# Binding the helices and strands of LpoB

One residue from the end of the target's chain, a phenylalanine lends its ring to a helical surface. That surface and a neighbouring set of strands form our site on LpoB, a penicillin-binding protein activator from Arcobacteraceae.

Target: MLKKISFYIVIVLILSSCGYRPTAQLAKEELGKNIFVKTDIRASDPRNSVLVKDAVTKILAQRLDSNLVDNQFEAEIIMDLSIGSVSFGVLQYDKDGYNKLYKAKVNINVKYFDKEKSKTKSFTVSGEYDFAVDIGGEINDTHRFEAISKASDMAVTEILSRVAVASFE

Starting minibinder, 87 residues: SKAEKKEAFLQSLEEQAEERFEAKMRIRQRAVERGFVPDYDAILKSLGGYVSKELLRAALEGDEEAFEEVKRRHLERVREEIAKYRQ

The predicted pose of the binder on its target:
């Protein structure tokens, strides 16, 4: 009993530490520089890509805070984000075909330029979010907005991780 | 030191990748437990060819040894990508 209760206490403590995001903090510390971000949409059907752009812009403003500048001449780092198409694919469906498990996926092409080092890097990041759609199995606007927001958050986290890694070079 | 900070950061990326992959795959496994039928070809397309359909089916149908093997193969690829930054 004591061993079993202790095991549950450890699991609860591990789970309650979820939600901390040290990647953005490390990116800010290692960059120590002003960043200007340009965004563009390069999707054949841009409807959902506008939602990605809005989510990415909001998330970057929150995580980069004062390091994000609105004038590229004040910036030491310029990031060009090219937002691609958003996809929604069915991963699983129930036996009756009414309920579905979807995957939302976003892709962002990143071009990173460090003025001081005259260094350019290009890479692609992606974000994904699995979600169930009950009752009729159709994606509504609420599902779309939430899935895009969460997939975009994952993509931005990867952007910041890659930027942080590049700063160690 | 800078080298120690870099290694701690790269290790945190591996830990985050493991957590995200396991959470994603457990959702898919629980859906199978609830009677959902996977589109295995769609899922395999995203897994990069290091997992056979037979292994994936076993993992999602509740074979925990198969599940751990799928996770191990995914993390091995993550570690290979991260290793590029340790040079």
């Amino acid at each position: 009993m004591l061993k079993k209760i202790s095991f549950y206490i450890v699991i609860v403590l591990i789970l309650s530490s979820c939600g901390y995001r040290p990647t953005a903090q490390l990116a800010k510390e290692e960059l120590g520089k002003n960043i200007f971000v340009k965004t563009d949409i390069r999707a054949s059907d841009p409807r959902n890509s506008v939602l990605v752009k809005d989510a990415v812009t909001k998330i970057l403003a929150q995580r980069l805070d004062s390091n994000l500048v609105d004038n590229q001449f004040e910036a030491e780092i310029i990031m060009d984000l090219s937002i691609g198409s958003v996809s929604f694919g069915v991963l699983q469906y129930d036996k009756d075909g009414y309920n579905k498990l979807y995957k939302a996926k976003v892709n962002i092409n990143v071009k990173y330029f460090d003025k001081e080092k005259s260094k350019t890097k290009s890479f692609t990041v992606s974000g994904e979010y699995d979600f169930a759609v009950d009752i009729g199995g159709e994606i509504n606007d609420t599902h779309r907005f939430e899935a895009i927001s969460k997939a975009s958050d994952m993509a931005v986290t990867e952007i910041l991780s890659r930027v942080a890694v590049a700063s160690f070079e | 030191s800078k080298a120690e900070k870099k290694e701690a950061f790269l290790q945190s990326l591996e830990e985050q990748a493991e957590e995200r992959f396991e959470a994603k795959m457990r959702i898919r496994q629980r859906a199978v437990e609830r009677g959902f039928v996977p589109d295995y070809d769609a899922i395999l397309k995203s897994l990069g060819g290091y997992v056979s359909k037979e292994l994936l089916r076993a993992a999602l149908e509740g074979d925990e040894e198969a599940f751990e093997e799928v996770k191990r193969r995914h993390l091995e690829r993550v570690r290979e990508e991260i290793a590029k930054y340790r040079q």

Nothing here was measured; every structure and outcome is a computer prediction. Each mutant is built from the best design so far, the working design, and compared with it. All edits are to the binder.

## The binder's loop and its neighbours

Q: Is predicted binding preserved, improved or reduced by phenylalanine 36 to valine, valine 37 to threonine and tyrosine 85 to histidine?

A: Greatly reduced. Binder Phe36 normally nestles among target Gln92, Tyr93, Asp94, Asn99 and Lys100, Val37 pairs backbones with target Tyr93, and Tyr85 rests on target Val165. The mutant has no reliable placement. Shrinking the loop's side chain may matter, but no edit is isolated.

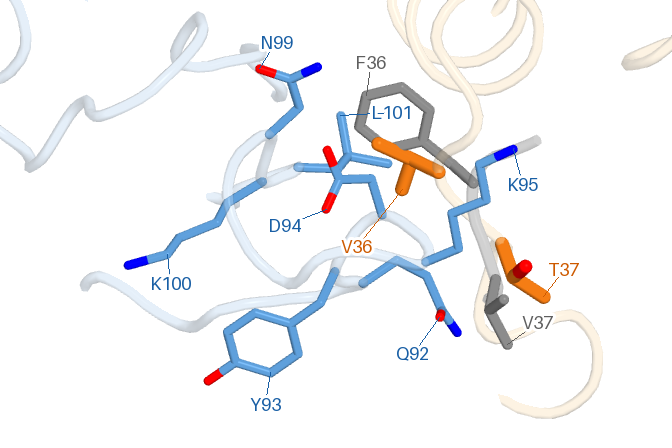
Phenylalanine 36 to valine and valine 37 to threonine near target Gln92, Tyr93 and Lys100, with old side chains gray, new ones orange and target residues blue. Throughout, dashed lines are the polar contacts of just the one model drawn; the text follows the consensus of the predictions, so the two can differ.

Q: Would you expect valine 37 to leucine to help the binder engage?

A: No, predicted engagement seems unaffected, so valine stays. The hydrogen bond to target Tyr93 uses the backbone, which either residue supplies.

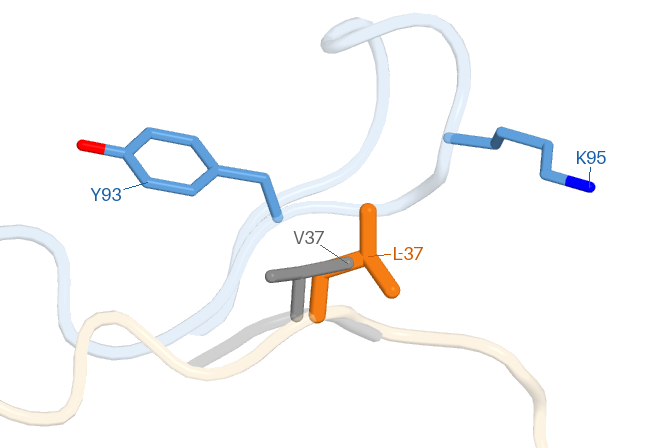
Valine 37 to leucine beside target Tyr93 and Lys95.

Q: Is the predicted effect of lysine 24 to isoleucine with proline 38 to phenylalanine positive, negative or null?

A: Strongly negative, and the binder's position becomes uncertain. Isoleucine cannot form Lys24's salt bridge to target Glu128, and a bulky ring replaces the rigid proline lying against target Gln92. Either could be responsible.

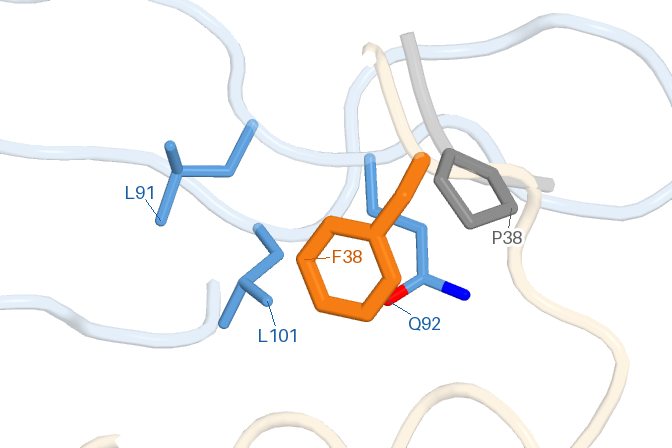
Proline 38 to phenylalanine near target Leu91, Gln92 and Leu101.

Q: If we introduce phenylalanine 36 to tryptophan, should the binder improve?

A: Yes, improvement is expected, and the edit is kept. Tryptophan retains the old contacts and also reaches target Leu101 and Ala132, suggesting that its larger ring covers more of this nonpolar patch.

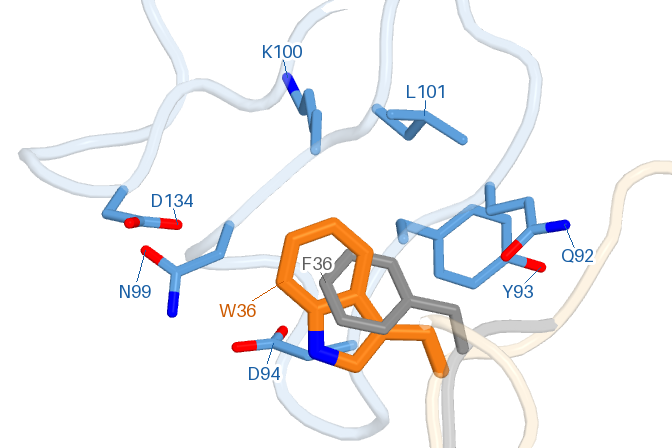
Phenylalanine 36 to tryptophan among target Gln92, Tyr93, Lys100 and Leu101.

## The first and second helices

Q: Imagine the working design with lysine 2 to phenylalanine, glutamine 16 to asparagine and serine 46 to asparagine. How does its predicted affinity compare?

A: Far lower, with no trustworthy bound structure. Previously binder Lys2 lay on target Phe168, Gln16 hydrogen-bonded to target Thr23, and Ser46 grazed target Lys103. The shorter Asn16 might miss its partner, but that is a guess.

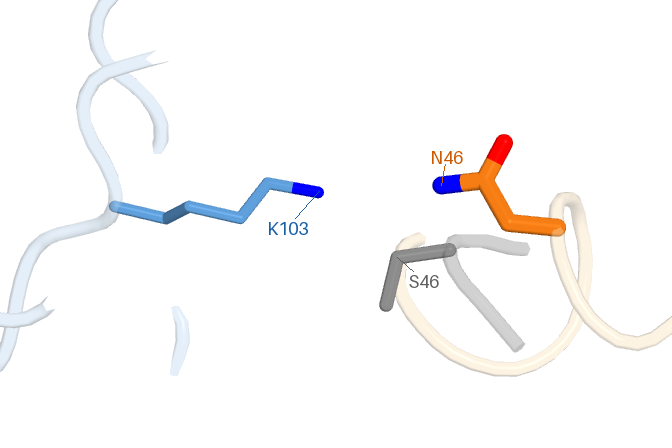
Serine 46 to asparagine near target Lys103, with the mutant laid onto the earlier design's pose.

Q: Do lysine 2 to glutamine and phenylalanine 9 to glutamate preserve, improve or reduce predicted binding?

A: They reduce it sharply, leaving no dependable placement. Binder Lys2 touched only target Phe168, whereas Phe9 sat among target Thr23, Leu26, Ser161, Ala164, Val165 and Phe168. Burying a charge in that largely greasy pocket is the likelier problem.

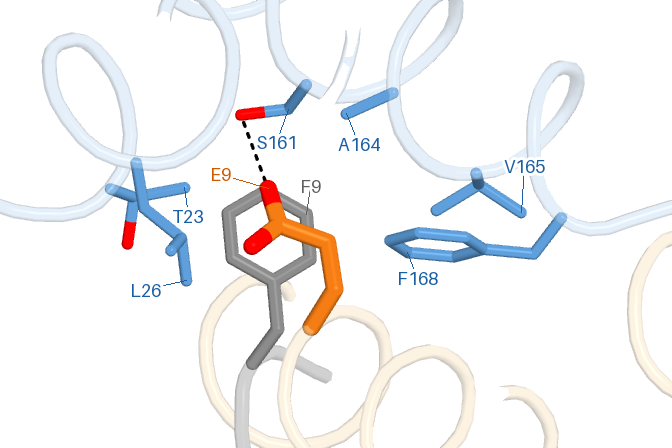
Phenylalanine 9 to glutamate among target Leu26, Ala164, Val165 and Phe168.

Q: Would you expect glutamate 19 to lysine, valine 32 to isoleucine and serine 46 to alanine to help?

A: No, predicted engagement is about the same, and none is kept. Binder Ala46 settles against target Lys103, but position 19 still has no steady partner and position 32 still only brushes target Gln92.

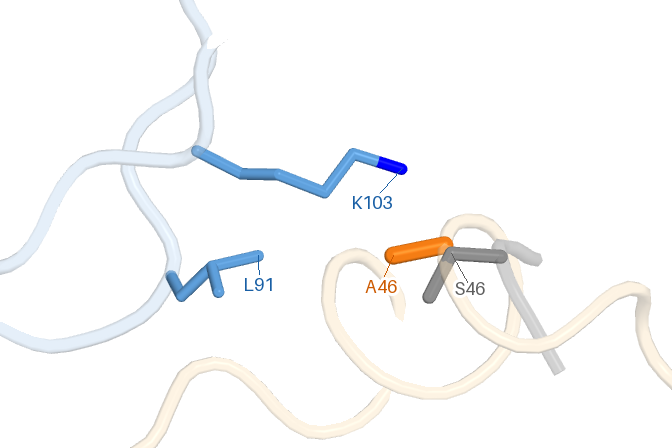
Serine 46 to alanine near target Leu91 and Lys103.

Q: Is the effect of lysine 24 to arginine on predicted affinity positive, negative or null?

A: Positive, so it joins the working design. Lysine formed a salt bridge only with target Glu128, while arginine's broad charged tip also bridges to Asp130. That apparently outweighs approaching the positive target Lys103.

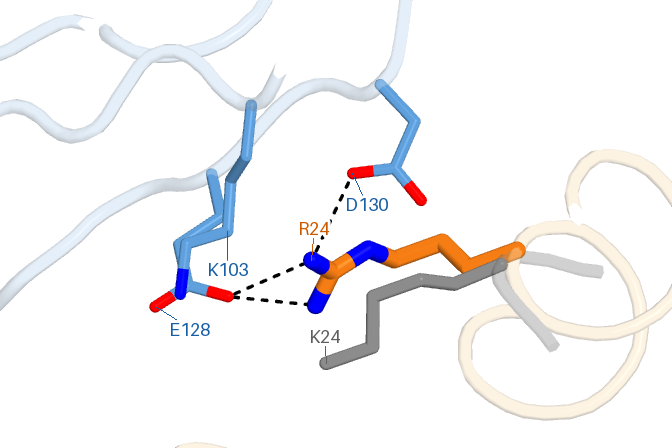
Lysine 24 to arginine beside target Lys103, Glu128 and Asp130.

## Facing the target's last helix

Q: If we introduce lysine 5 to glutamine and phenylalanine 9 to glutamate, should we expect improvement?

A: No, expect a steep decline. Binder Gln5 keeps lysine's contact with target Phe168. Glu9 hydrogen-bonds to target Thr23 and Ser161 but gives up Leu26 and Phe168. Both mutants carrying Glu9 fare badly, suggesting that polar bonds cannot replace nonpolar packing here, though neither tests it alone.

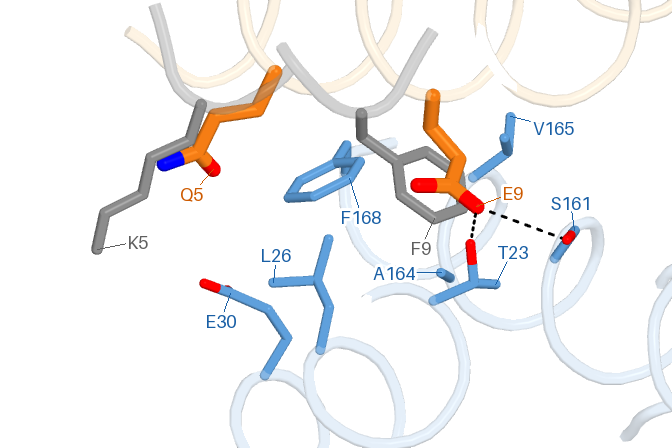
Phenylalanine 9 to glutamate and lysine 5 to glutamine near target Thr23, Ser161 and Phe168.

Q: Imagine changing only leucine 13 to serine. How does predicted affinity compare?

A: Far lower. Leucine only skims target Ser161 and Val165, and serine skims Thr23 and Ser161, so the contacts hardly explain the drop. Leucine may support the binder's helix or shield nearby packing from water.

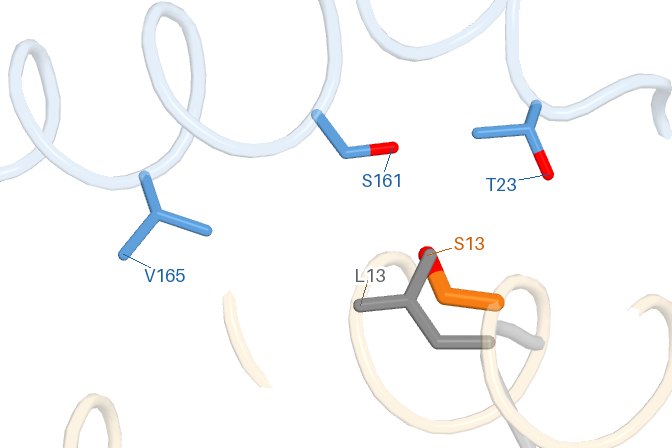
Leucine 13 to serine near target Thr23, Ser161 and Val165.

## Around the target's strands

Q: Is predicted binding preserved, improved or reduced by glutamate 19 to arginine with valine 32 to threonine?

A: Improved, and both carry forward. Threonine, similar in shape to valine, adds a hydroxyl that turns a glancing contact with target Gln92 into a hydrogen bond. Binder Arg19, like the glutamate, has no steady partner, but its charge reversal could still contribute.

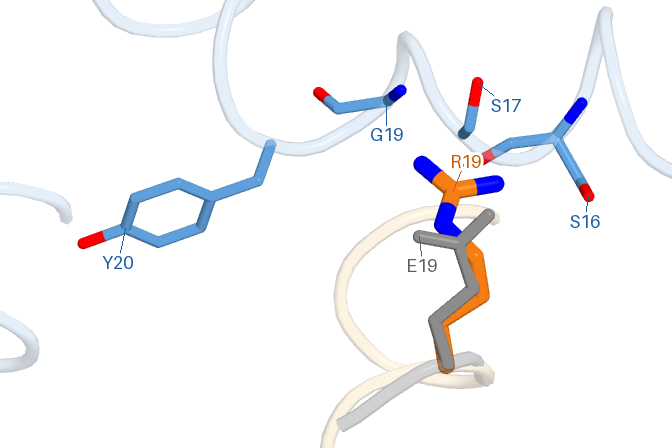
Glutamate 19 to arginine, with target Ser16, Ser17, Gly19 and Tyr20.

Q: Would you expect lysine 2 to asparagine, arginine 24 to glutamate and leucine 60 to asparagine to help?

A: No, they should hinder engagement. Binder Glu24 gains a salt bridge to target Lys103 but faces like charges at Glu128 and Asp130, arginine's former partners. That repulsion is a plausible cause, although Asn2 also loosens contact with target Phe168. Asn60 newly grazes target Gln92.

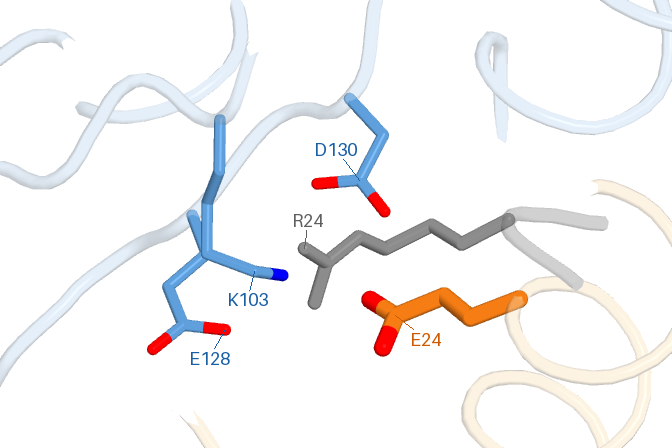
Arginine 24 to glutamate beside target Lys103, Glu128 and Asp130.

Q: Is the predicted effect of isoleucine 27 to threonine, valine 37 to leucine and serine 46 to asparagine positive, negative or null?

A: Negative. Binder Leu37 keeps its backbone bond and Asn46 gains a hydrogen bond to target Lys103. Thr27 still meets target Leu101, with a more polar side chain, and now touches Asp130, which loses its bridge to binder Arg24. Binder Gln16 also releases target Thr23. Leu37 was neutral earlier, so suspicion falls on the other edits.

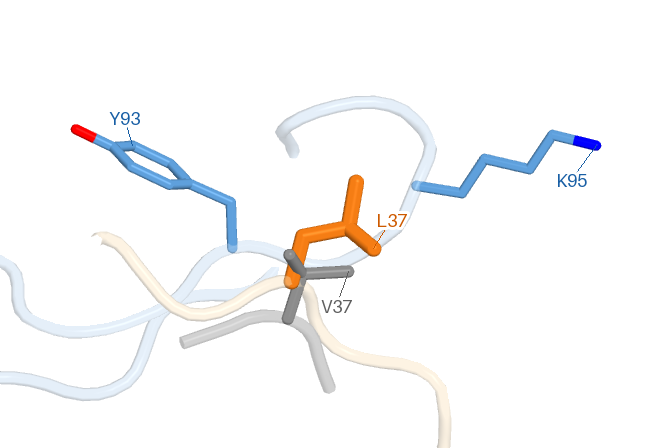
Valine 37 to leucine near target Tyr93 and Lys95.

## Along the helical face and strand edge

Q: If we introduce lysine 5 to alanine, should the binder improve?

A: No, expect a decline. Lysine lightly touches target Glu30 and Phe168, while alanine reaches only Phe168. A lost attraction to Glu30 may matter, as may the distant loss of binder Arg24's bridge to target Asp130.

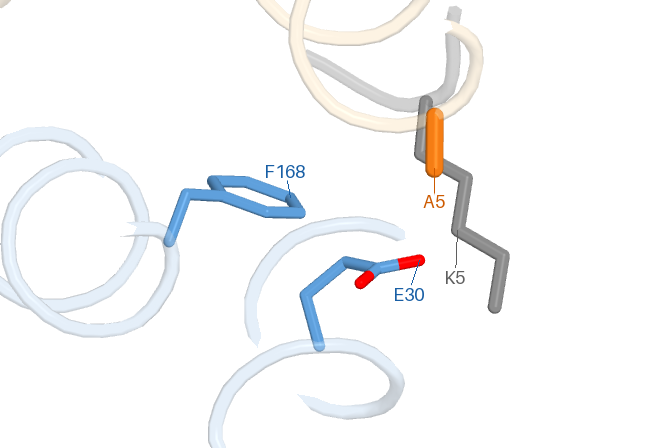
Lysine 5 to alanine near target Glu30 and Phe168.

Q: Imagine phenylalanine 9 to leucine, glutamine 16 to arginine and alanine 31 to glycine together. How does predicted affinity compare?

A: Higher, and all three are kept. Binder Leu9 covers less of the pocket but holds target Ala164, Val165 and Phe168. Arg16 trades the bond to target Thr23 for packing on Thr157, a hydrogen bond to Ser161 and a salt bridge to Glu158, which binder Arg20 now also engages. Gly31 loses a faint touch on target Leu101, and Arg24 lets go of target Asp130. The new charge pairs may drive the gain, but no edit is isolated.

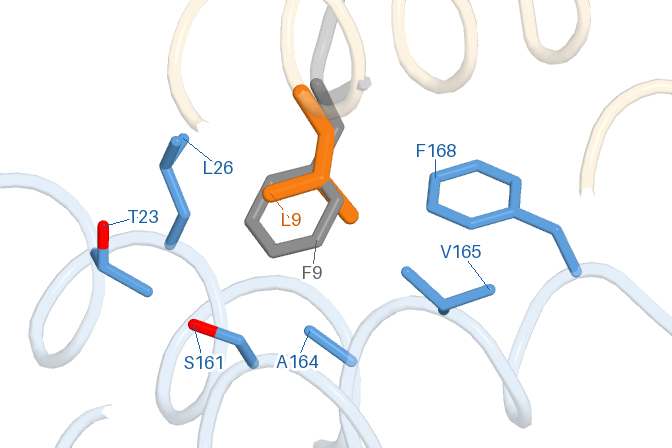
Phenylalanine 9 to leucine among target Ala164, Val165 and Phe168.

Q: Does alanine 42 to threonine preserve, improve or reduce predicted binding?

A: It preserves it, and alanine stays. Threonine adds only a slight touch on target Leu91 to the existing one on Val90.

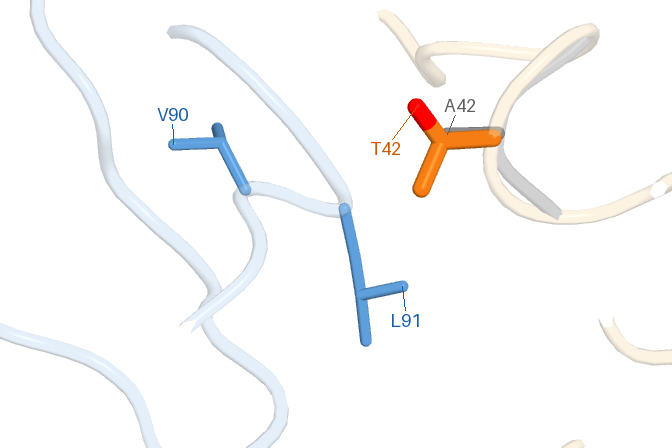
Alanine 42 to threonine near target Val90 and Leu91.

## What the target wants

The best design carries Leu9, Arg16, Arg19, Arg24, Gly31, Thr32 and Trp36. It is predicted to bind far better than the start, with a confidently modelled interface.

Final sequence: SKAEKKEALLQSLEERAERRFEARMRIRQRGTERGWVPDYDAILKSLGGYVSKELLRAALEGDEEAFEEVKRRHLERVREEIAKYRQ

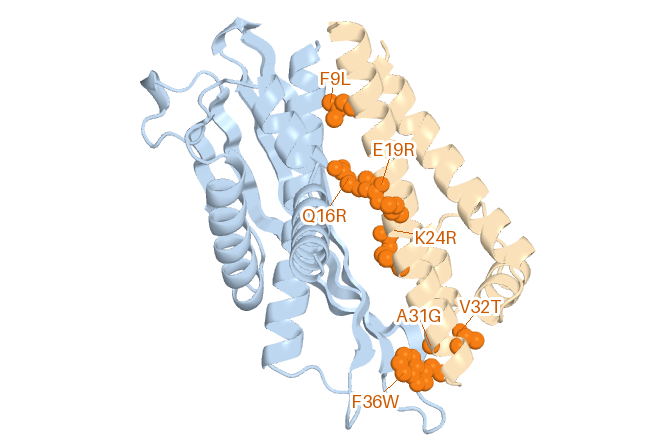
The final complex, with the target pale blue, the binder pale orange and side chains that differ from the start as orange spheres.

On the strand side, the predictions favor a large aromatic at binder position 36, reaching target Leu101 and Ala132, and arginine at 24, facing target Glu128. The best design also keeps binder Ile27 on target Leu101, Arg28 paired with target Asp130, Pro38 against target Gln92, and backbone bonds from positions 37 and 39 to target Tyr93 and Leu91.

On the helical side, they favor a nonpolar residue at binder position 9, against target Ala164, Val165 and Phe168, with leucine at 13 and lysine at 5. Arginines at 16 and 20 appear to suit target Glu158.

The predictions argue against glutamate at binder positions 9 or 24, though it was only tried alongside other edits, and against trimming Leu13 or Lys5, however light their contacts look.